# A nanobody against a DUF177 domain-containing protein

The starting design is a nanobody (VHH) that lies across a helix and neighbouring strands of a DUF177 domain-containing protein from Flavobacteriales. All structures and binding outcomes here are computed predictions, and experiments might show something different.

Target sequence: MSNRFQITDYDIVFSGLKEGEHNYIFNIRDTFLKNFSFNELKNVDIKVNSTFTKKNSLMKLNLKGKGSYKLTCDISNEEFSYKVNSELNYVIKFGENYNDDNDQYVIIPRNSYKFNVAKSIYEMIVLSIPQKRLHPGVIDGSLNSKTMKILNQLSPGSKKTLTDPRWNKLKDYL

Starting nanobody: QVQLVETGGGLVQPGGSLRLSCTASGFPYDIQVMTWYRQAPGKQRELVAVINIEEDQANYTDSVRGRFTISRDNTKNMVYLQMNSLKPEDTAVYYCNVITGDSWGQGTQVTVSS

Here is the predicted structure of the unmutated complex.
């Protein structure tokens, strides 16, 4: 069989684990995101260090993602590599037959033996994407693009008779 | 027990608006991530929007960016999706999700048709 994404590679089998912390490492590439039909990132290279903590009646999952992917700048349309350092925490509780009135957790059936973390990793990666995607050269002024030249010509002291859409876009980011 | 109830779907004309709501009871107050997913007929379920516990940390797929807004009310255990400028390709069953794993509610149908 070819290089297919395997969802079961992201299973944490928790039955038989001692109480305490257990560590798992997942290496995330573009093929992972294709499984979720998410094609908005390129050159994804993220290492996820997962700490799964098993306790008597609940489980915790800590996900720490470090790496990079390529984005396209919202202002200059230049591609750039973006460094990612993300962390998320989840609480998971064994479910329905251990009920009390104020369960506050994700509940899984009592007979469950594994927990799949792929969706959690996917959501962490999507959250890591900056809402304002700016090439570093736009931020420090080193990028010599047509857009930046026009914006410099419209700096303070110019009388504004019409709204330039590119200027308004940059102001939203600043 | 965690229960997810999506409401607010319906039939709307292209260019119209809908506001979806999800009541999440029994979920921990420390859940960091709430999401909206959608599934169109014959397609796999896809992420639409995601929001962290900090309300200003949200993100969207490119197909809905600028048109949809996710928000949450931590005091009421609710997550919302404001959908503006709706297009026929937004037609789908919409699901909220606050649960890690494969647990899904019944969803709410959104149909965008003239």
């Amino acid at each position: 069989m070819s290089n297919r994404f395997q969802i079961t590679d992201y299973d944490i089998v928790f039955s038989g684990l001692k109480e305490g912390e257990h560590n798992y490492i997942f290496n995330i590439r573009d093929t992972f995101l294709k499984n979720f039909s998410f094609n908005e990132l390129k050159n994804v290279d993220i290492k996820v260090n997962s700490t799964f903590t098993k306790k008597n009646s609940l489980m915790k999952l800590n996900l720490k993602g470090k790496g990079s992917y390529k984005l396209t700048c919202d202002i200059s349309n230049e591609e750039f590599s973006y460094k990612v350092n993300s962390e998320l925490n989840y609480v998971i509780k064994f479910g329905e037959n251990y009920n009390d009135d104020n369960d506050q957790y994700v509940i899984i059936p009592r007979n469950s033996y594994k927990f799949n973390v792929a969706k959690s990793i996917y959501e962490m990666i999507v959250l890591s994407i900056p809402q304002k995607r700016l090439h570093p050269g736009v931020i420090d002024g080193s990028l010599n693009s047509k857009t930046m030249k026009i914006l410099n010509q419209l700096s303070p002291g110019s009388k504004k008779t019409l709204t330039d859409p590119r200027w308004n876009k940059l102001k939203d980011y600043l | 027990q965690v229960q997810l109830v999506e409401t607010g779907g319906g039939l709307v004309q292209p260019g119209g608006s809908l506001r979806l709501s999800c009541t999440a009871s029994g979920f921990p107050y420390d859940i960091q991530v709430m999401t909206w997913y959608r599934q169109a007929p014959g397609k796999q379920r896809e992420l639409v929007a995601v929001i962290n516990i900090e309300e200003d940390q949200a993100n969207y797929t490119d197909s809905v960016r600028g048109r949809f807004t996710i928000s949450r009310d931590n005091t009421k255990n609710m997550v919302y999706l404001q959908m503006n400028s709706l297009k026929p390709e937004d037609t789908a069953v919409y699901y909220c999700n606050v649960i890690t794993g494969d647990s899904w509610g019944q969803g709410t149908q959104v149909t965008v048709s003239s």

Numbering is sequential along each chain, without an antibody scheme, and residues are the binder's unless marked as the target's.

Val33, Leu47 and Val50 cover a hydrophobic patch formed by target Leu88, Tyr122, Val126 and Leu127. Beside it, Tyr37 hydrogen-bonds to target Glu123, and Asn97 to target Lys119. CDR2 also holds the loop after the helix, while CDR1 reaches target Gln104 and Tyr105. Each mutant is built from and compared with the current lead, initially this design.

## The CDR loops around the target helix

With Pro28Thr, Asp30Gly and Gln57Arg, predicted affinity falls. Position 28 trades packing against target Tyr105 for packing and a hydrogen bond at target Asp101, while Gly30 only grazes the surface. Arg57 gains hydrogen bonds to the backbone of target Leu127 and Ser128, and Thr61 to target Glu40. New hydrogen bonds evidently do not guarantee a better design, and the start remains the lead.

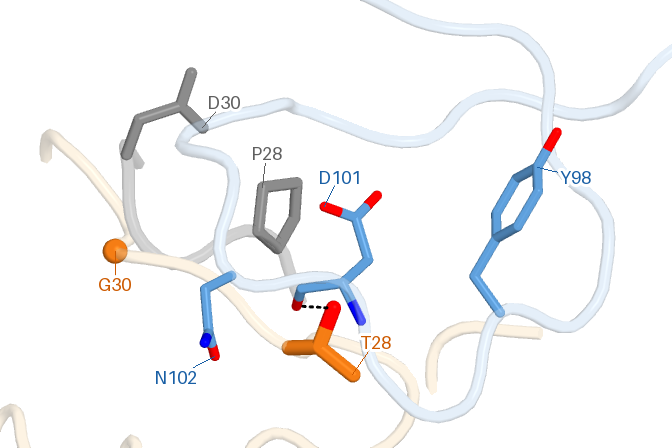
Pro28Thr and Asp30Gly near target Tyr98, Asp101 and Asn102, with old side chains gray, new ones orange and target residues blue. Here and below, any dashes link polar atoms that lie close in one sampled model; the text counts only contacts that most of the models share.

The mutant Gly26Lys, Val98Ile and Ile99Pro is predicted to bind far worse. It has no reliable placement, so its contacts are unknown. In the lead, the backbones of Gly26 and Ile99 hydrogen-bond to target Gln104 and Lys119 respectively. Removing a flexible glycine or adding a rigid proline could disturb that geometry.

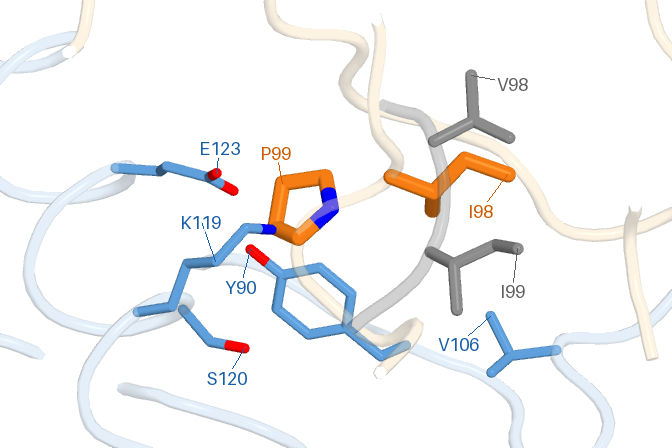
Ile99Pro and Val98Ile near target Val106, Lys119 and Glu123.

Tyr29Phe, Asn52Arg and Asn97Asp make the nanobody far less likely to bind, by the model. Originally Tyr29 has no lasting contact, Asn52 rests on target Leu127, and Asn97 bonds to target Lys119. Aspartate might seem a natural partner for that lysine, but target Glu123 lies one helical turn away and could repel it. No dependable pose is available to check this.

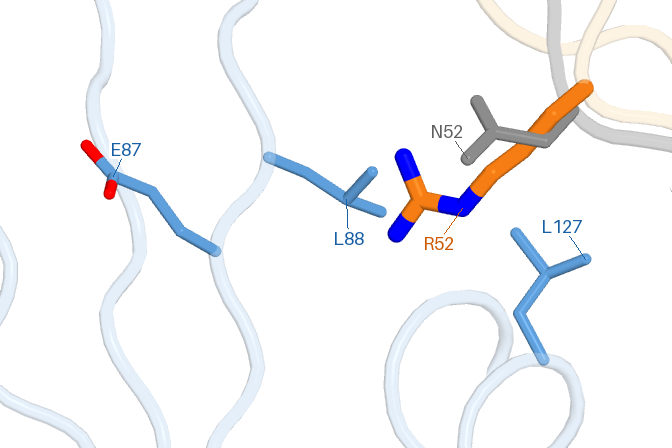
Asn52Arg beside target Glu87, Leu88 and Leu127.

After Val33Phe and Ala58Thr, the modelled interface deteriorates sharply, leaving the docking uncertain. Val33 fits against target Leu88 and Leu127, where an aromatic ring may be too bulky. A branched threonine could also shift the backbone through which Ala58 bonds to target Gln131.

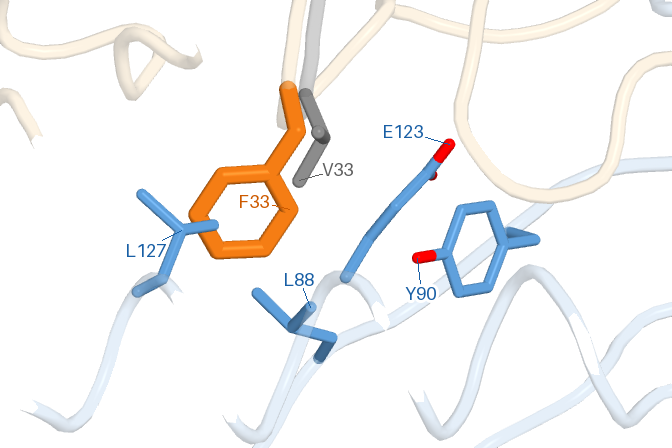
Val33Phe among target Leu88, Tyr90, Glu123 and Leu127.

Combining Pro28Glu, Asn52Ile and Asn59Leu lowers predicted affinity greatly, and no clear pose emerges. All three original residues touch the target, but Asn59 offers the clearest chemical argument: it hydrogen-bonds to the backbone of target Val126 and Ile129, which a leucine side chain cannot do.

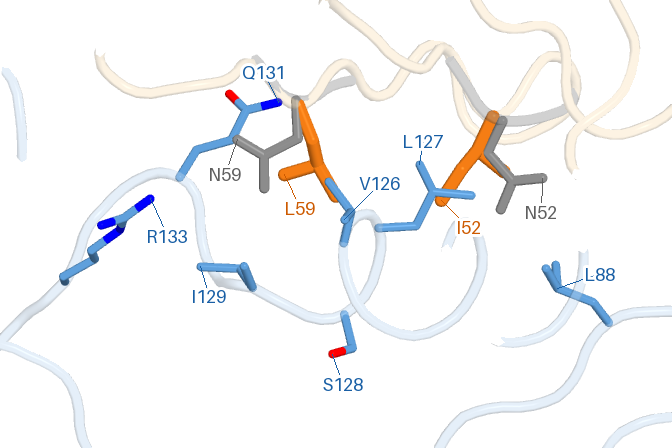
Asn59Leu and Asn52Ile near target Val126, Leu127 and Ile129.

A mutant carrying Tyr29Ile, Ala58Thr and Ile99Leu is much less likely to bind, by the model, and cannot be placed with confidence. Ile99 in CDR3 originally leans on target Val106. Leucine keeps its hydrophobicity but moves the branch point, an effect inseparable here from the other replacements.

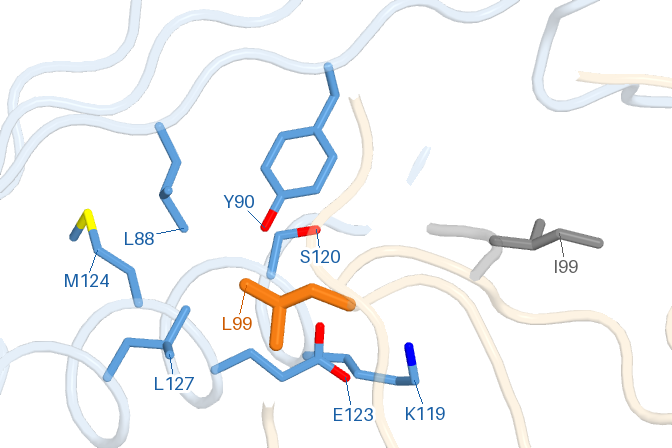
Ile99Leu near target Tyr90, Lys119 and Glu123.

With Asn52Thr and Ile99Met, predicted affinity drops steeply. A shorter, branched side chain replaces the one against target Leu127, and a longer, flexible one replaces that against target Val106. Either could alter packing, but the new arrangement is unresolved.

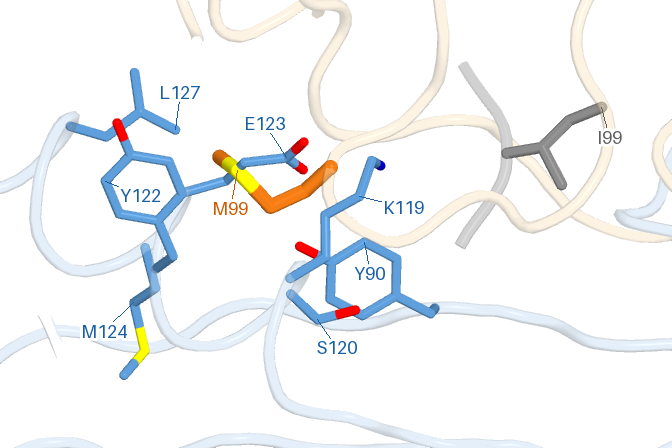
Ile99Met near target Tyr90, Ser120 and Met124.

The pair Phe27His and Ile99Asn is predicted to bind much worse. Both replacements add polarity, one where Phe27 brushes target Gln104 and Tyr105, the other next to target Val106. With no trustworthy pose, the contacts do not explain the loss.

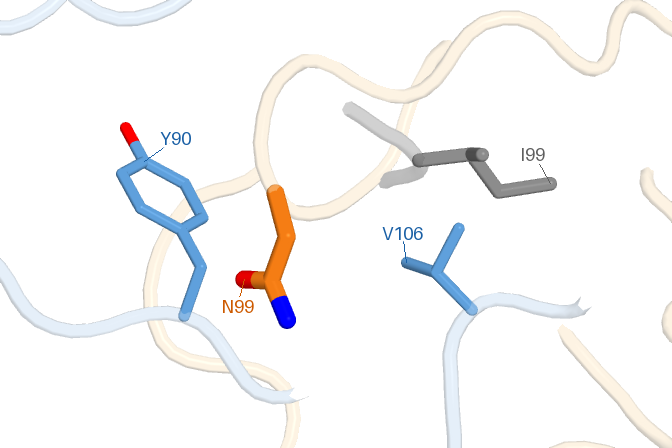
Ile99Asn beside target Tyr90 and Val106.

Pro28Tyr and Val50Met cause the modelled interface to deteriorate severely, with no settled placement. Val50 sits directly on target Val126 and Leu127, where methionine may lack room. Replacing the proline against target Tyr105 may contribute too.

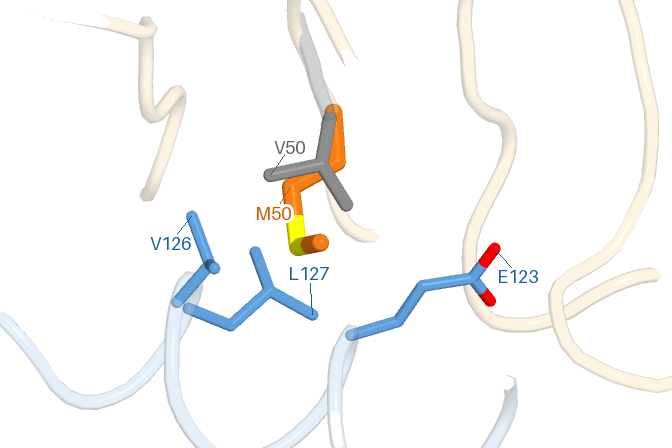
Val50Met facing target Glu123, Val126 and Leu127.

Pairing Pro28Thr with Val33Phe makes binding far less likely, by the model, and leaves the pose undefined. Both mutants containing Phe33 fare badly, which supports crowding at target Leu88 and Leu127, although neither isolates that replacement.

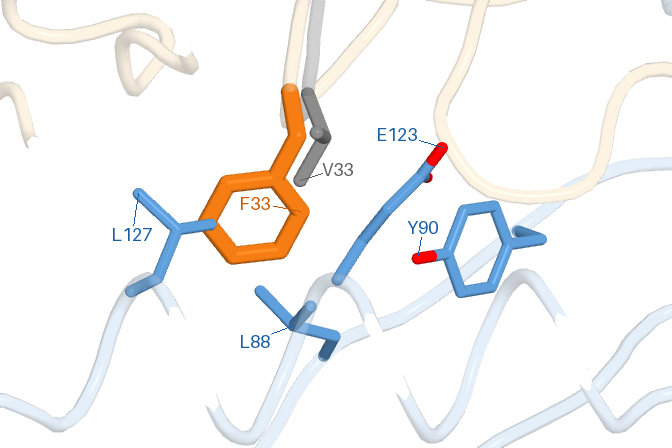
Val33Phe with target Leu88, Tyr90 and Leu127.

For Asp30Gly with Asn59Tyr, predicted affinity falls a long way, and the new contacts are uncertain. Asp30 has no regular partner in the lead, so suspicion rests more on position 59. Tyrosine can form hydrogen bonds, but probably cannot match the compact amide's fit to the target backbone.

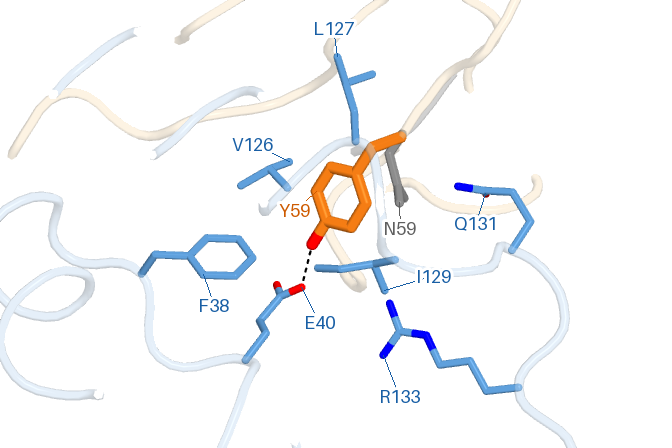
Asn59Tyr among target Phe38, Val126, Ile129 and Gln131.

Tyr29Phe together with Ala58Asp gives a mutant predicted to bind far worse. Ala58 engages target Gln131 through its backbone, which aspartate retains in principle. The added charge or bulk may disturb CDR2, but there is no reliable pose to show it.

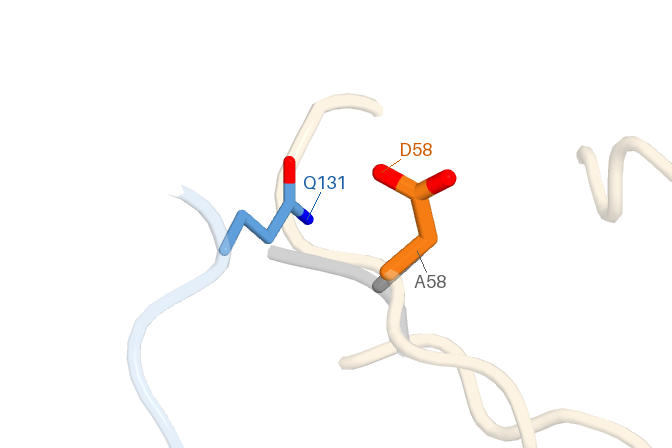
Ala58Asp next to target Gln131.

## CDR1, CDR3 and the target strands

With Thr35Leu, Thr100Arg and Gly101Ser, the modelled interface deteriorates greatly and no convincing complex forms. In the lead, Thr35 touches target Glu123, Thr100 lies against target Phe115, and Gly101 skims the surface. A larger hydrophobe beside an acid and a charge in hydrophobic surroundings are both plausible mismatches.

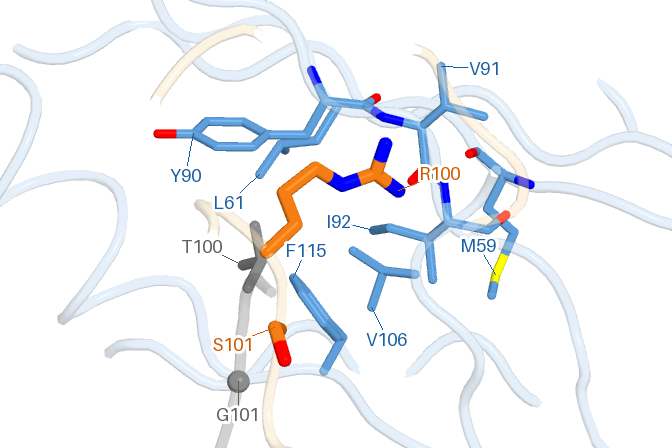
Thr100Arg and Gly101Ser near target Tyr90, Ile92, Val106 and Phe115.

With Pro28Thr and Ile31Phe, predicted affinity rises, and this mutant becomes the current lead. Position 28 loses its packing against target Tyr105, and position 31 has no persistent contact before or after. The contacts therefore do not explain the gain, though a change in CDR1's preferred shape is possible.

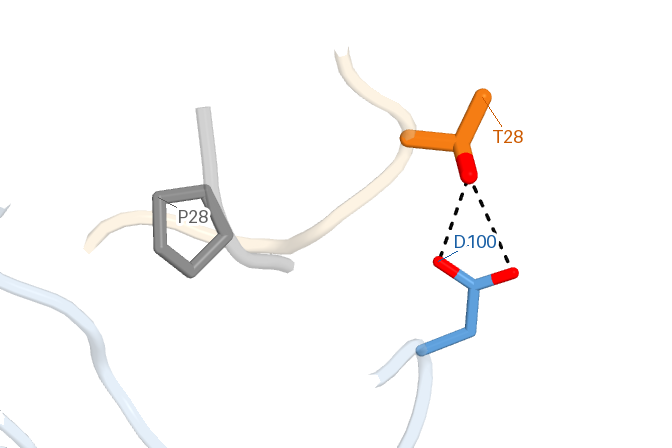
Pro28Thr near target Asp100.

Adding Phe31His, Ile99Asn and Thr100Ile improves the modelled interface, and all three are carried forward. His31 still has no steady partner, and Asn99 keeps the backbone hydrogen bond to target Lys119. Position 100 gives up a hydrogen bond to target Ser120 but extends its packing from target Phe115 to target Tyr90 and Ile92. Isoleucine suits this hydrophobic cluster, a likely but unisolated source of the gain. Asn99 appeared earlier in a much poorer mutant, so its context seems to matter.

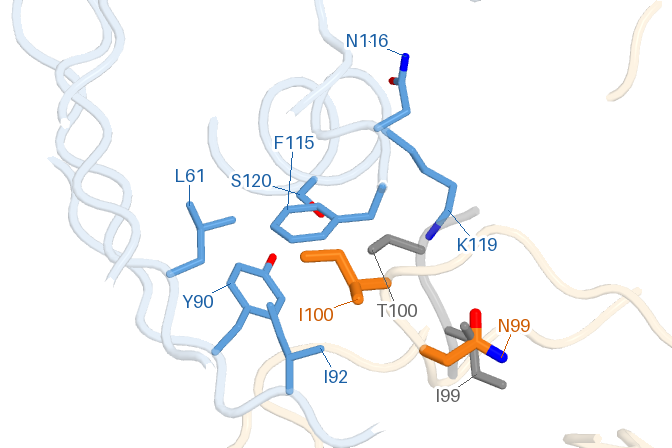
Thr100Ile and Ile99Asn among target Tyr90, Ile92, Phe115 and Lys119.

The mutant Thr28Ile, Tyr29Gln and Asn52Asp is predicted to bind far worse than the current lead, and its position is uncertain. In this lead Thr28 is free of the target, but Tyr29 rests against target Lys93, packing that glutamine may lose. Asp52 would also put a negative charge by target Leu127 and near target Glu87.

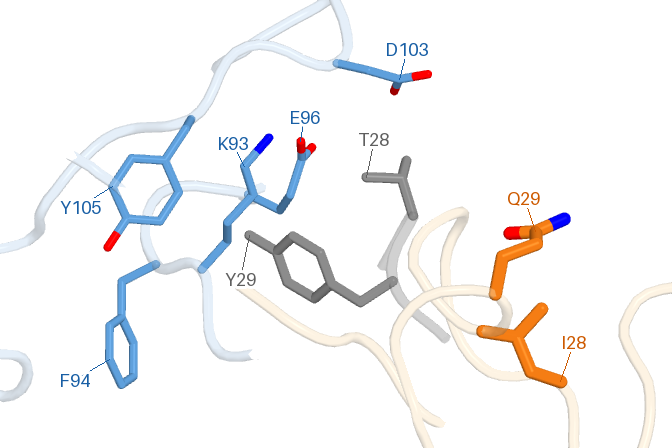
Tyr29Gln and Thr28Ile near target Lys93, Glu96 and Tyr105.

Thr28Arg, Thr35Tyr and Asn97Asp send predicted affinity sharply down, with no credible pose, so the lead stands. Tyrosine may crowd target Glu123 where Thr35 fits, and aspartate changes the partner of target Lys119. Both echo earlier losses involving a larger residue at 35 or an acid at 97.

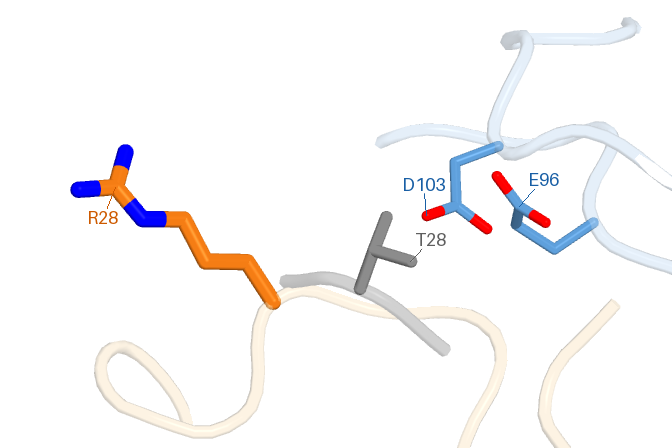
Thr28Arg near target Glu96 and Asp103.

Phe27His, Asn52Arg and Gly101Pro make the nanobody more likely to bind, by the model, and all are kept. Positions 27 and 101, previously without stable contacts, now meet target Tyr98 and Ile108 respectively. Arg52 preserves the packing on target Leu127, and its long side chain reaches a hydrogen bond with the backbone of target Glu87. The pose also shifts: Gln1 meets target Pro109, Thr35 hydrogen-bonds to target Glu123, and Asn59 touches target Leu127. No single replacement can take the credit, and His27 and Arg52 each appeared before in unfavorable combinations.

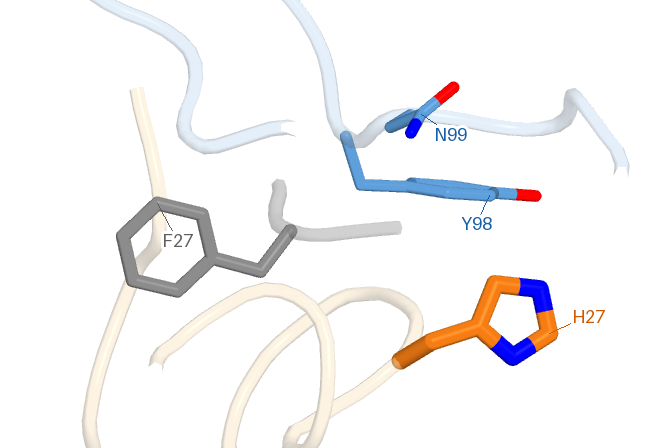
Phe27His beside target Tyr98 and Asn99.

## The whole interface

This lead is the best design overall, with a confidently modelled interface, and is predicted to bind far better than the start. It carries Phe27His, Pro28Thr, Ile31His, Asn52Arg, Ile99Asn, Thr100Ile and Gly101Pro.

Final nanobody: QVQLVETGGGLVQPGGSLRLSCTASGHTYDHQVMTWYRQAPGKQRELVAVIRIEEDQANYTDSVRGRFTISRDNTKNMVYLQMNSLKPEDTAVYYCNVNIPDSWGQGTQVTVSS

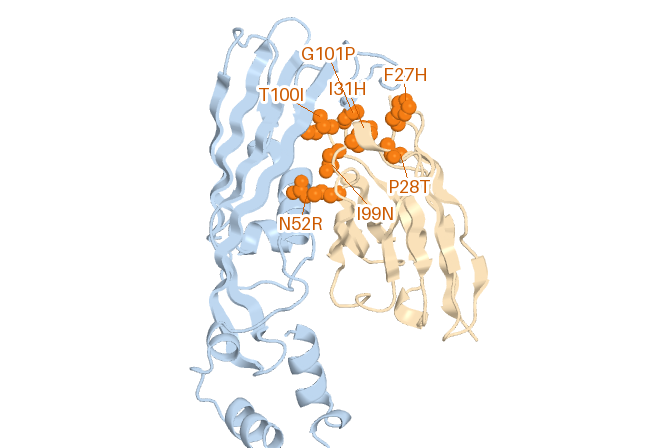
The final complex, with the target pale blue, the binder pale orange and side chains that differ from the start as orange spheres.

The predictions favor a binder that matches both kinds of surface on the target helix. On the hydrophobic part, Val33, Leu47 and Val50 cover target Tyr122, Val126 and Leu127 and the adjoining target Leu88. On the charged part, Thr35, Tyr37, Asn97 and Asn99 supply hydrogen bonds to target Lys119 or Glu123, while Asp102 forms a salt bridge with the lysine.

Around this core, they favor a hydrophobic residue at 100 against target Tyr90, Ile92, Val106 and Phe115, with Pro101 and His27 extending the packing. Arginine at 52 and asparagine at 59 serve exposed target backbone, and a small Ala58 keeps its backbone bond to target Gln131.

The predictions argue against extra bulk at 33, 35, 50 or 58, acids at 52 or 97, and loss of the amide at 59. Every mutant combines replacements, so these preferences are inferences that may depend on the surrounding loops.